Nanobody Swaps at the Edge-Strand Site of an Endonuclease/Exonuclease/Phosphatase Family Protein

A phenylalanine on a target strand, followed closely by two arginines in a loop, gives this site its character: a greasy patch bordered by positive charge. The target is an endonuclease/exonuclease/phosphatase family protein from Pseudonocardiaceae, and the sequence used may be one domain of it. The binder is a nanobody of 126 residues. Every structure and every outcome below is computed; nothing here has been measured at the bench, so each effect is a model's prediction.

Target sequence: ARMVTWVRFADRRTGAELVVLNTHFDDQSDNARLRSAQLVRDRINGFTPGLAVVLTGDFNAPAERSATYDTLVTGAGLTDSWLAAAHRRTPRYTTWHDYRPLRENGRRIDWILTRGPVTVRAAAINTFTRDGQFPSDHLPVQALITVG
Starting nanobody sequence: QVQLQESGGGLVQAGGSLRLSCAASERTDSIGTMGWFRQGPGKEREFAAAIIWSGGITYYADSVKGRFTISRDNDKNTVYLQMNSLKPDDTAVYYCAATRDLILGINGIPGFFDYWGQGTQVTVSS

Modelled complex:
């Protein structure tokens, strides 16, 4: 992973620890994306079992239908928050819109993945605009989670 | 039930600064995420900033990034929004919002927040 950052903290209410990793995979090379996924998988698989983990970012690969996704979901035991959410608050928008009309049910290349004692209560793909303009060519992905 | 009370709004000239405060009625160990939304005249309510209480992770809307700073005071159950380099377009009612859960990838859907303050008016004159 070329741009992996992470923060560890504890939920003061329960004492449960949480690690949040944020990454941005290469947008041009399938091999680079797969190697990044393998590195992130290996890092996550080195964490203490039972640790709550959140991995978020622009993976530049389609959810559910890519080697990058399979490496993380199957290989690191991560859960796709969009699929696991108890409530989806928005349609399943294609997350890269390139400043064109929004589409549903296409590629999701921006993901929030979780592992450990994490319950995903809700998920959303946010369509916020300011003065009729999107702030990015990607829609933000969001999840509401409970740890513990 | 969490009650939220904003303060610190007012009238300020463009280029000026204001600091908003939001006090929560419950102890901070029961609150996971707090944030600020704003609603300008004739506009939809929009996300401004949020903080995950335990870890201090902060998020900002692109329109305020670099100018606004959200922070917290655990001892006072209070979140602050320091607003610098204010522009007339920042004129809005600012709402404090909170939830007991963690919100990830915050660019703020209002429906993820359970508790809302009454709002405080910020007016930026040219």
């Amino acid at each position: 992973a070329r741009m992996v950052t992470w923060v560890r903290f504890a939920d003061r209410r329960t004492g449960a620890e949480l690690v949040v990793l944020n990454t941005h995979f290469d947008d041009q090379s399938d091999n680079a994306r797969l190697r990044s996924a393998q590195l992130v998988r290996d890092r996550i698989n080195g964490f203490t079992p039972g640790l709550a983990v959140v991995l978020t970012g622009d993976f530049n690969a389609p959810a559910e239908r890519s080697a990058t996704y399979d490496t993380l979901v199957t290989g690191a035991g991560l859960t796709d928050s969009w699929l696991a959410a108890a409530h989806r608050r928005t349609p399943r928008y294609t997350t890269w819109h390139d400043y064109r009309p929004l589409r549903e049910n296409g590629r999701r290349i921006d993901w929030i993945l979780t592992r450990g004692p994490v319950t995903v209560r809700a998920a959303a793909i946010n369509t916020f605009t300011r003065d009729g303009q999107f702030p990015s060519d990607h829609l933000p992905v969001q999840a509401l989670i409970t740890v513990g | 039930q969490v009650q939220l009370q904003e303060s610190g709004g007012g009238l300020v000239q463009a280029g000026g600064s204001l600091r908003l405060s939001c006090a929560a009625s419950e102890r901070t160990d029961s609150i996971g995420t707090m944030g600020w939304f704003r609603q300008g005249p004739g506009k939809e309510r929009e996300f401004a900033a949020a903080i995950i209480w335990s870890g201090g992770i902060t998020y900002y809307a692109d329109s305020v990034k670099g100018r606004f700073t959200i922070s917290r005071d655990n001892d006072k159950n209070t979140v602050y929004l320091q607003m610098n380099s204010l522009k007339p377009d920042d004129t809005a009612v600012y709402y404090c919002a909170a939830t007991r859960d963690l919100i990830l990838g915050i660019n703020g859907i209002p429906g993820f927040f359970d508790y809302w303050g009454q709002g405080t008016q910020v007016t930026v004159s040219s």

Numbering runs sequentially along each chain and does not follow an antibody scheme. The phenylalanine is target F9, and the arginines are target R12 and R13. In the starting model, I52, S54 and I57 of the binder's CDR2 pack against F9. The long CDR3 lies along target strands: L102 and L104 pair backbone to backbone with target I145 and A143, D101 forms a salt bridge with target R121, and F112 covers target residues from A122 to A124 and Q142 to L144, along with R89. On the binder's framework, E46 and D89 form salt bridges with target R130. The starting design is the first current lead, and each trial is compared with the current lead of its moment.

Trial 1. The swap is G105H, in the middle of CDR3. G105 makes only slight contact with target V141 and Q142. The new version is less likely to bind, by the model, and the current lead stays. H105 has no placement the model trusts, so there are no new contacts to read. Glycine has no side chain, and the bulk of histidine may be hard to fit here.

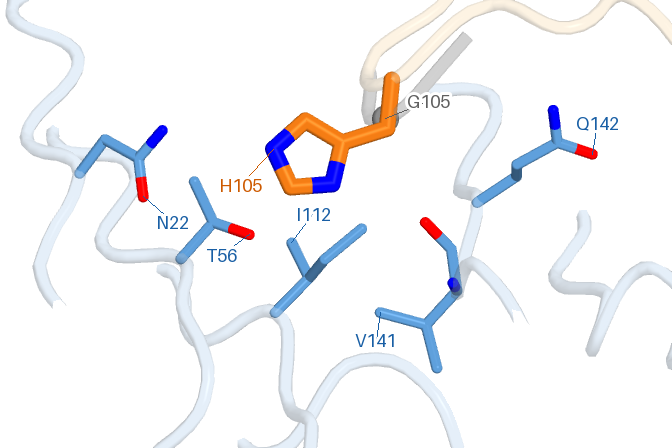
Close-up of G105H, with the old side chain in gray, the new one in orange and target residues, including V141 and Q142, in blue. Here and below, any dashes link polar atoms that lie close in one sampled model; the text counts only contacts that most of the models share.

Trial 2. The swap is I103M, also in CDR3, where I103 packs against target L144. Predicted affinity decreases, and the swap is dropped. The model again gives no dependable pose. Both side chains are nonpolar, so the longer, more flexible shape of methionine is a likelier cause than any change in polarity.

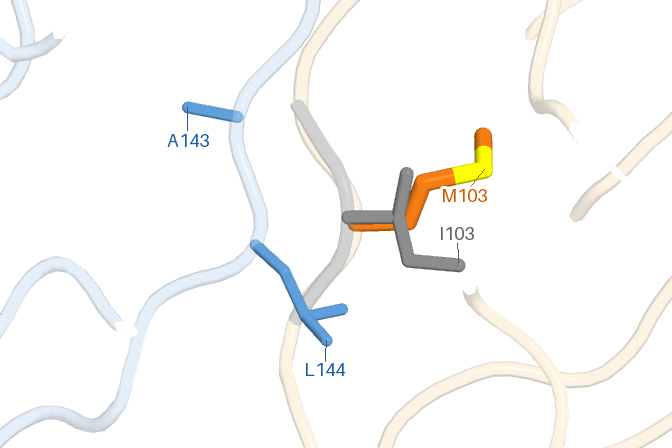
Close-up of I103M near target A143 and L144.

Trial 3. The swap is D101E, near the start of CDR3. D101 packs against target R121 and L144, forms a salt bridge with R121 and hydrogen-bonds to T146. The new version scores above the current lead and replaces it. E101 keeps the salt bridge and the packing, and now packs against T146 too, though the hydrogen bond to T146 is no longer seen. Elsewhere, binder W53 gains packing on target R12, while F112 loses its packing on A143. The likely benefit is reach: glutamate carries the same negative charge on a longer side chain.

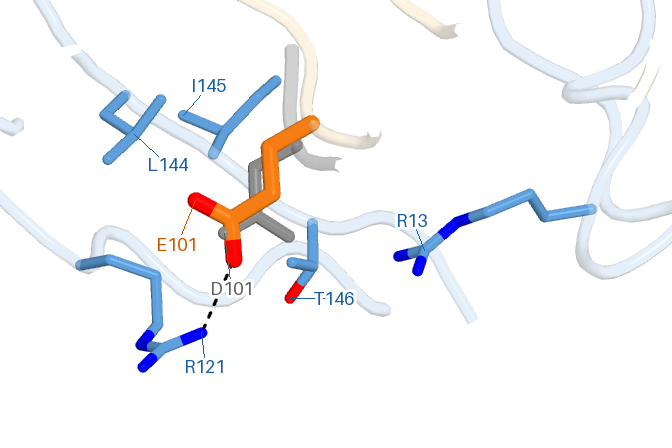
Close-up of D101E near target R121, L144, I145 and T146.

Trial 4. The swap is I57L, in CDR2. In the current lead, I57 packs against target V7, F9 and V20. The change is computed to be strongly unfavorable, and I57 stays. L57 has no confident placement. Leucine and isoleucine are equally greasy, so the difference probably lies in shape, but without a reliable pose the contacts cannot show how.

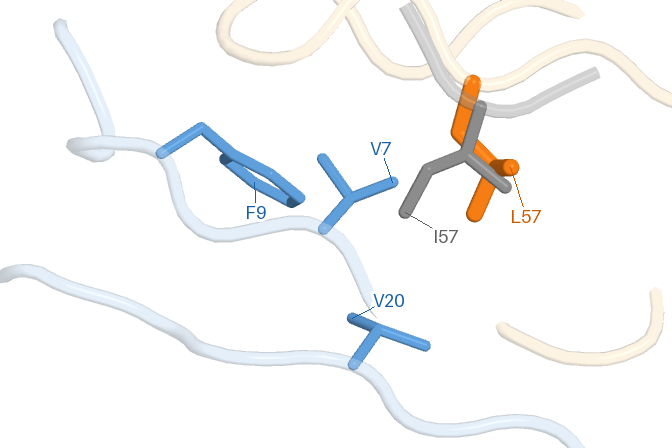
Close-up of I57L near target V7, F9 and V20.

Trial 5. The swap is G105P, at the CDR3 position visited in trial 1, where the glycine lightly touches target V141 and Q142. Predicted affinity drops by a large margin, so the glycine remains. As with histidine, no trustworthy pose emerges. Proline is both bulkier and more rigid than glycine, which probably suits this stretch of the loop poorly.

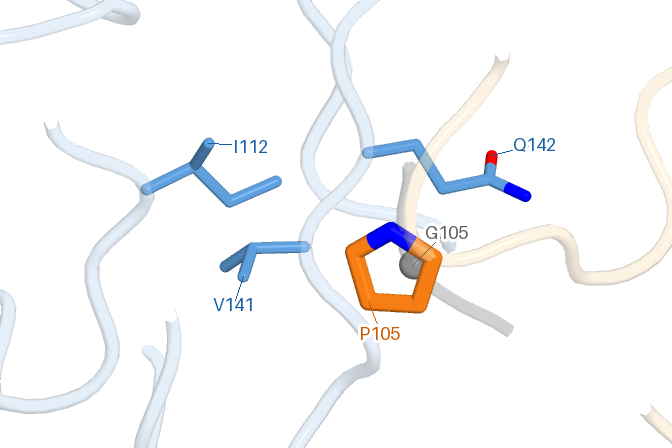
Close-up of G105P near target I112, V141 and Q142.

Trial 6. The swap is I106N, the next residue along CDR3. I106 packs against target P140, and its backbone hydrogen-bonds to Q142. The asparagine version is more likely to bind, by the model, and becomes the current lead. N106 keeps the backbone hydrogen bond but gives up the packing on P140. The listed contacts therefore do not explain the gain; they show only that the greasy side chain was not essential.

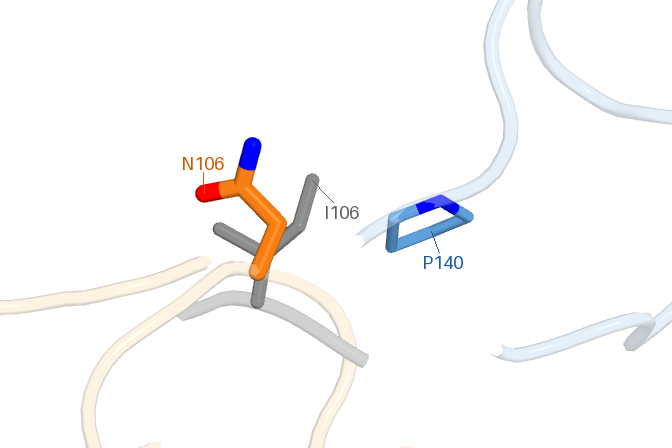
Close-up of I106N near target P140.

Trial 7. The swap is L104I, in the part of CDR3 that pairs with a target strand. L104 packs against target V20, V54 and I145, and shares a backbone-to-backbone hydrogen bond with A143. Predicted affinity increases, and I104 is carried forward. The backbone bond survives, as does the packing on V54 and I145, while contact with V20 is exchanged for contact with I112. Both residues are nonpolar, so the gain probably reflects a better match of shape within this greasy pocket.

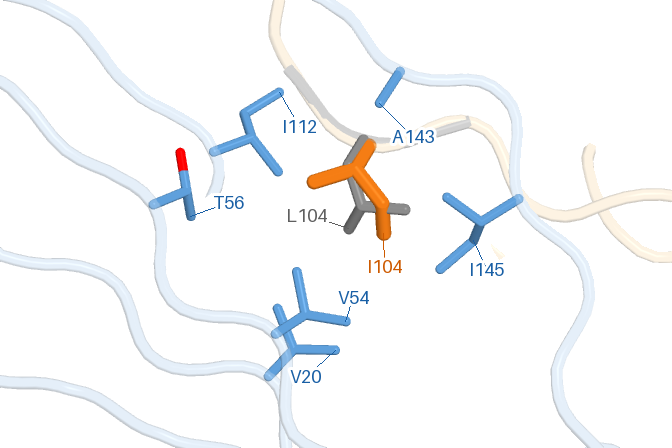
Close-up of L104I near target V54, I112, A143 and I145.

Trial 8. The swap is S30R, in CDR1, where S30 makes only marginal contact with target R13. The result is level with the current lead, which is kept. R30 touches R13 no more than serine did, and binder S54 loses its side-chain hydrogen bond to the backbone of target R12. An added positive charge beside a target arginine has little obvious to offer, which fits the flat result.

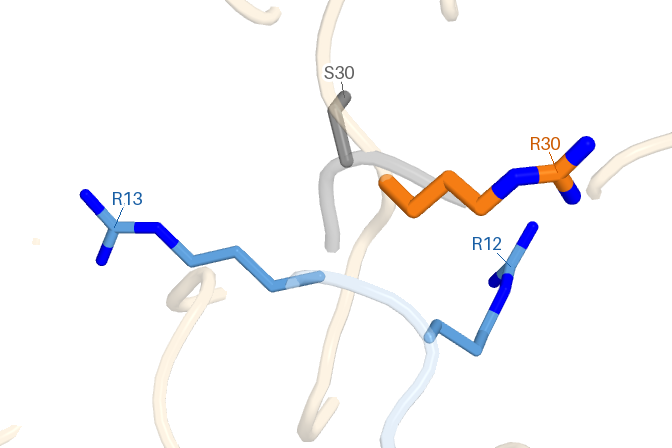
Close-up of S30R near target R12 and R13.

Trial 9. The swap is I52K, in CDR2, where I52 packs against target F9. This version scores far below the current lead and is set aside. K52 has no steady contact with the target. S54 also loses its packing on F9 and its hydrogen bond to R12, and E46 loses its packing on R130; new packing by W53 on D11, I109 on R89 and F112 on A124 does not make up for this. A charged lysine is probably a poor substitute for a greasy side chain against an aromatic ring.

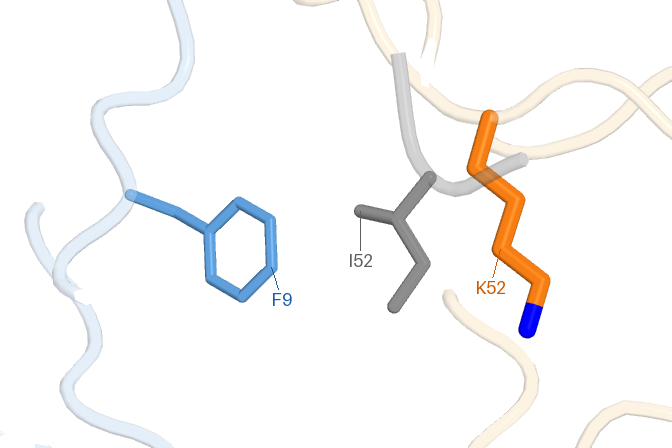
Close-up of I52K near target F9.

Trial 10. The swap is R100D, early in CDR3. R100 packs against target R13, and its backbone hydrogen-bonds to the same residue. With aspartate, the design is less likely to bind, by the model, and R100 stays. D100 hardly reaches R13, and the backbone hydrogen bond is gone. Opposite charge might have been expected to help beside an arginine, but the shorter side chain appears to cost more contact than the charge returns.

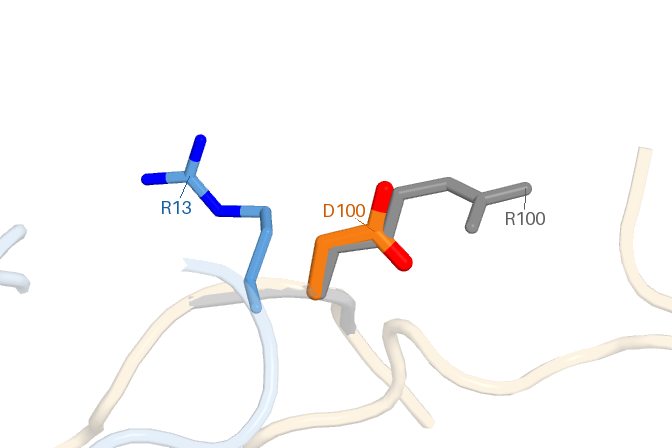
Close-up of R100D near target R13.

Trial 11. The swap is L102V, in CDR3, where L102 packs against target I145 and pairs with it backbone to backbone. The change is computed to be unfavorable, and leucine is retained. V102 keeps both interactions, but the CDR2 contacts shift: W53 gains packing on F9, A10 and D11, while S54 loses F9 and its hydrogen bond to R12, and I57 loses V7. Valine is smaller, so it may fill the space beside I145 less well.

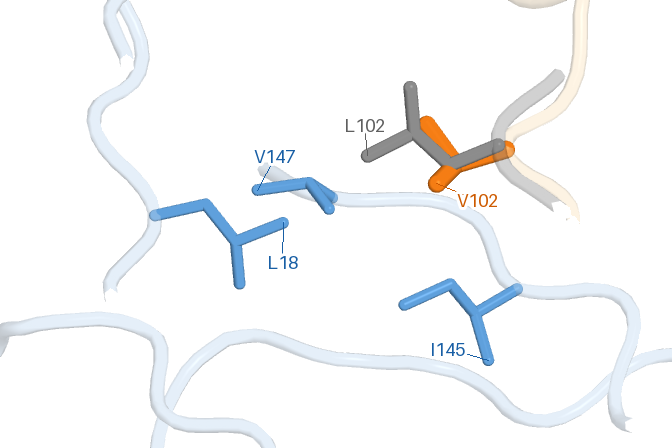
Close-up of L102V near target L18, I145 and V147.

Trial 12. The swap is S54T, in CDR2. S54 packs against target F9 and R12, and its side chain hydrogen-bonds to the backbone of R12. Predicted affinity decreases, and serine stays. T54 keeps the packing but loses the hydrogen bond. Threonine also has a hydroxyl group, so its extra bulk may be what disturbs the bond.

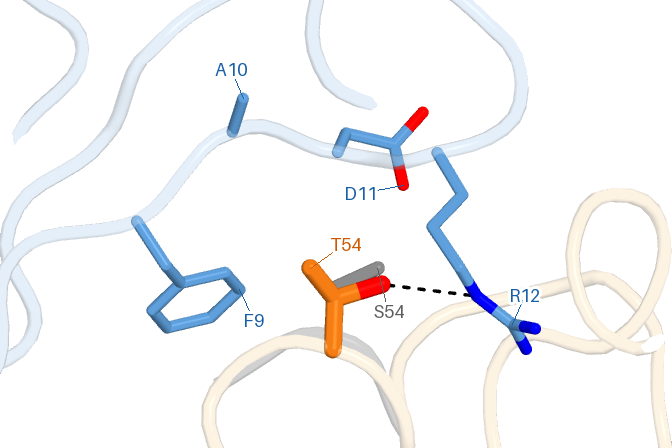
Close-up of S54T near target F9, A10, D11 and R12.

Trial 13. Two CDR3 swaps come together, T99V/I109F. T99 has no steady contact with the target; I109 packs against A124 and N126, and its backbone hydrogen-bonds to Q142. The pair scores above the current lead and takes its place. V99 now packs against L144. F109 packs against R89, T90 and A124, keeping its backbone bond but leaving N126. E101 also gains packing on I145, and F112 on A124. Added nonpolar surface is a plausible reason, but the two swaps were not tested apart, so neither can claim the gain.

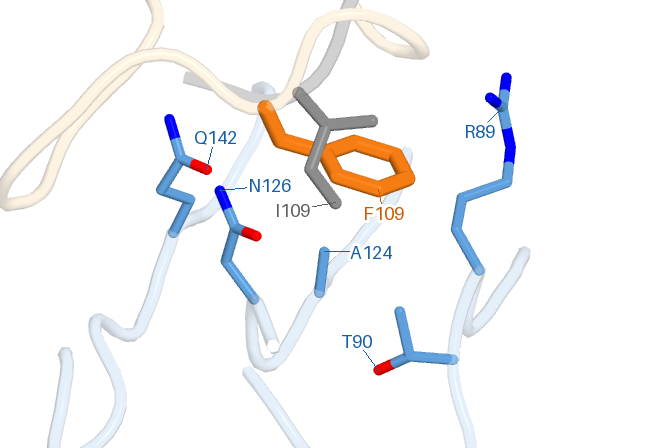
Close-up of I109F, from the T99V/I109F pair, near target R89, T90, A124, N126 and Q142.

Trial 14. Another pair, S30F/L102V, joins a CDR1 swap to the CDR3 swap of trial 11. S30 only grazes target R13, while L102 packs against and pairs with I145. The pair is less likely to bind, by the model, and is not adopted. F30 does pack against R13, and V102 keeps its contacts with I145, but D29 loses its backbone pairing with R13 and R100 its packing there. L102V was also unfavorable alone, on an earlier lead, so it may account for the loss; the effect of S30F remains unknown.

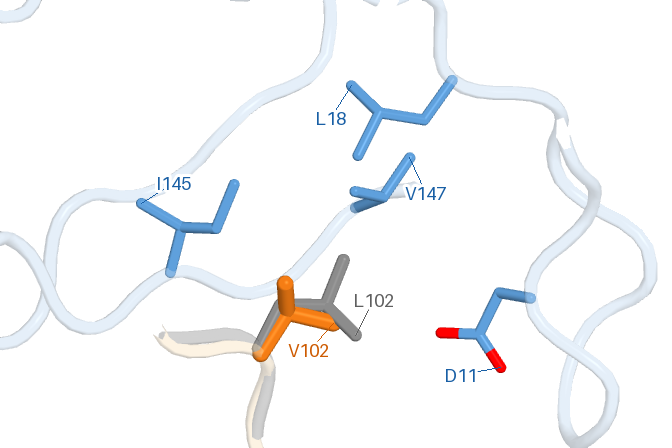
Close-up of L102V, from the S30F/L102V pair, near target D11, L18, I145 and V147.

Trial 15. The swap is G55K, in CDR2, where G55 lies lightly against target V7 and F9. Predicted affinity falls, and the glycine stays. K55 only brushes F9. W53 gains packing on F9 and A10, but in CDR1 T28 loses its hydrogen bond to R12, and D29 loses its packing on R12 and exchanges its backbone pairing with R13 for a single-sided backbone bond to that residue. A further positive charge near R12 and R13 is probably unwelcome.

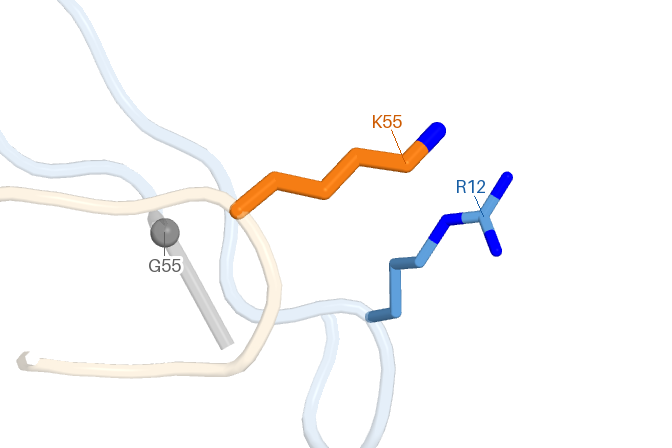
Close-up of G55K near target R12, with the old binder laid onto the new pose.

Trial 16. The swap is V99F, in CDR3, where V99 packs against target L144. It is computed to be highly unfavorable, and valine is kept. F99 still packs against L144, and E101 gains a hydrogen bond to T146. However, D29 loses its backbone pairing with R13, R100 its packing on R13, and E101 its packing on I145. The larger ring is probably too big here and may push neighboring contacts out of place.

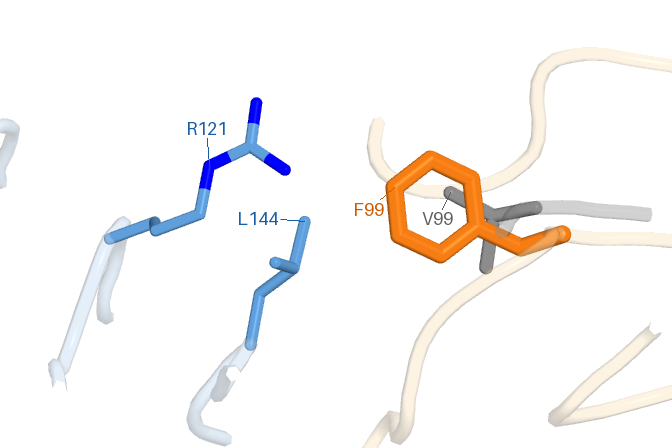
Close-up of V99F near target R121 and L144.

The best design overall is therefore the one from trial 13, which carries T99V, D101E, L104I, I106N and I109F. By the model, it is far more likely to bind than the starting design, and its predicted interface is confident.

Best design sequence: QVQLQESGGGLVQAGGSLRLSCAASERTDSIGTMGWFRQGPGKEREFAAAIIWSGGITYYADSVKGRFTISRDNDKNTVYLQMNSLKPDDTAVYYCAAVRELIIGNNGFPGFFDYWGQGTQVTVSS

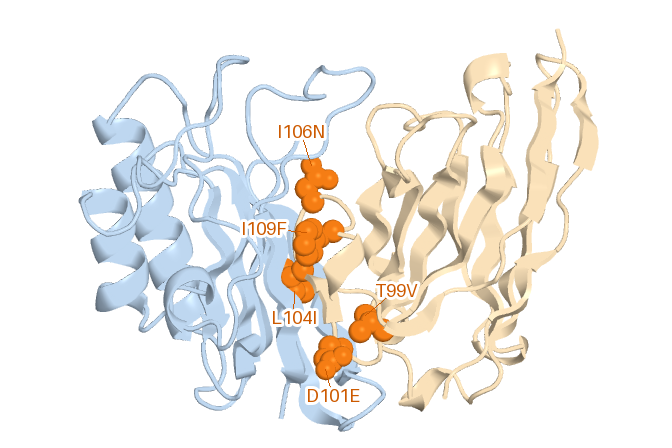
The whole final complex, with the target in pale blue, the binder in pale orange and the side chains that differ from the start as orange spheres.

What this target wants, as far as the predictions show, is a greasy CDR2 over F9 and a closely fitted CDR3 along the strand from V141 to V147. At 52 and 57 they favor isoleucine, disfavoring lysine at the first and leucine at the second. Serine is preferred at 54, where it can bond to the R12 backbone, and glycine at 55. In CDR3, leucine suits 102 and isoleucine suits 103 and 104, while 105 should remain glycine. Asparagine is favored at 106, for reasons the contacts leave open.

At 101 the predictions favor an acid, glutamate over aspartate, although the salt bridge to R121 seen when E101 was introduced is not among the final model's contacts. At 100, arginine does better than aspartate. Valine at 99 and phenylalanine at 109 are supported only as a pair, though phenylalanine at 99 is clearly disfavored. E46 and D89 meet R130 with negative charge, but no swap tested them. The main things to avoid are lysine in CDR2, bulk at 105 and changes of shape where CDR3 already fits.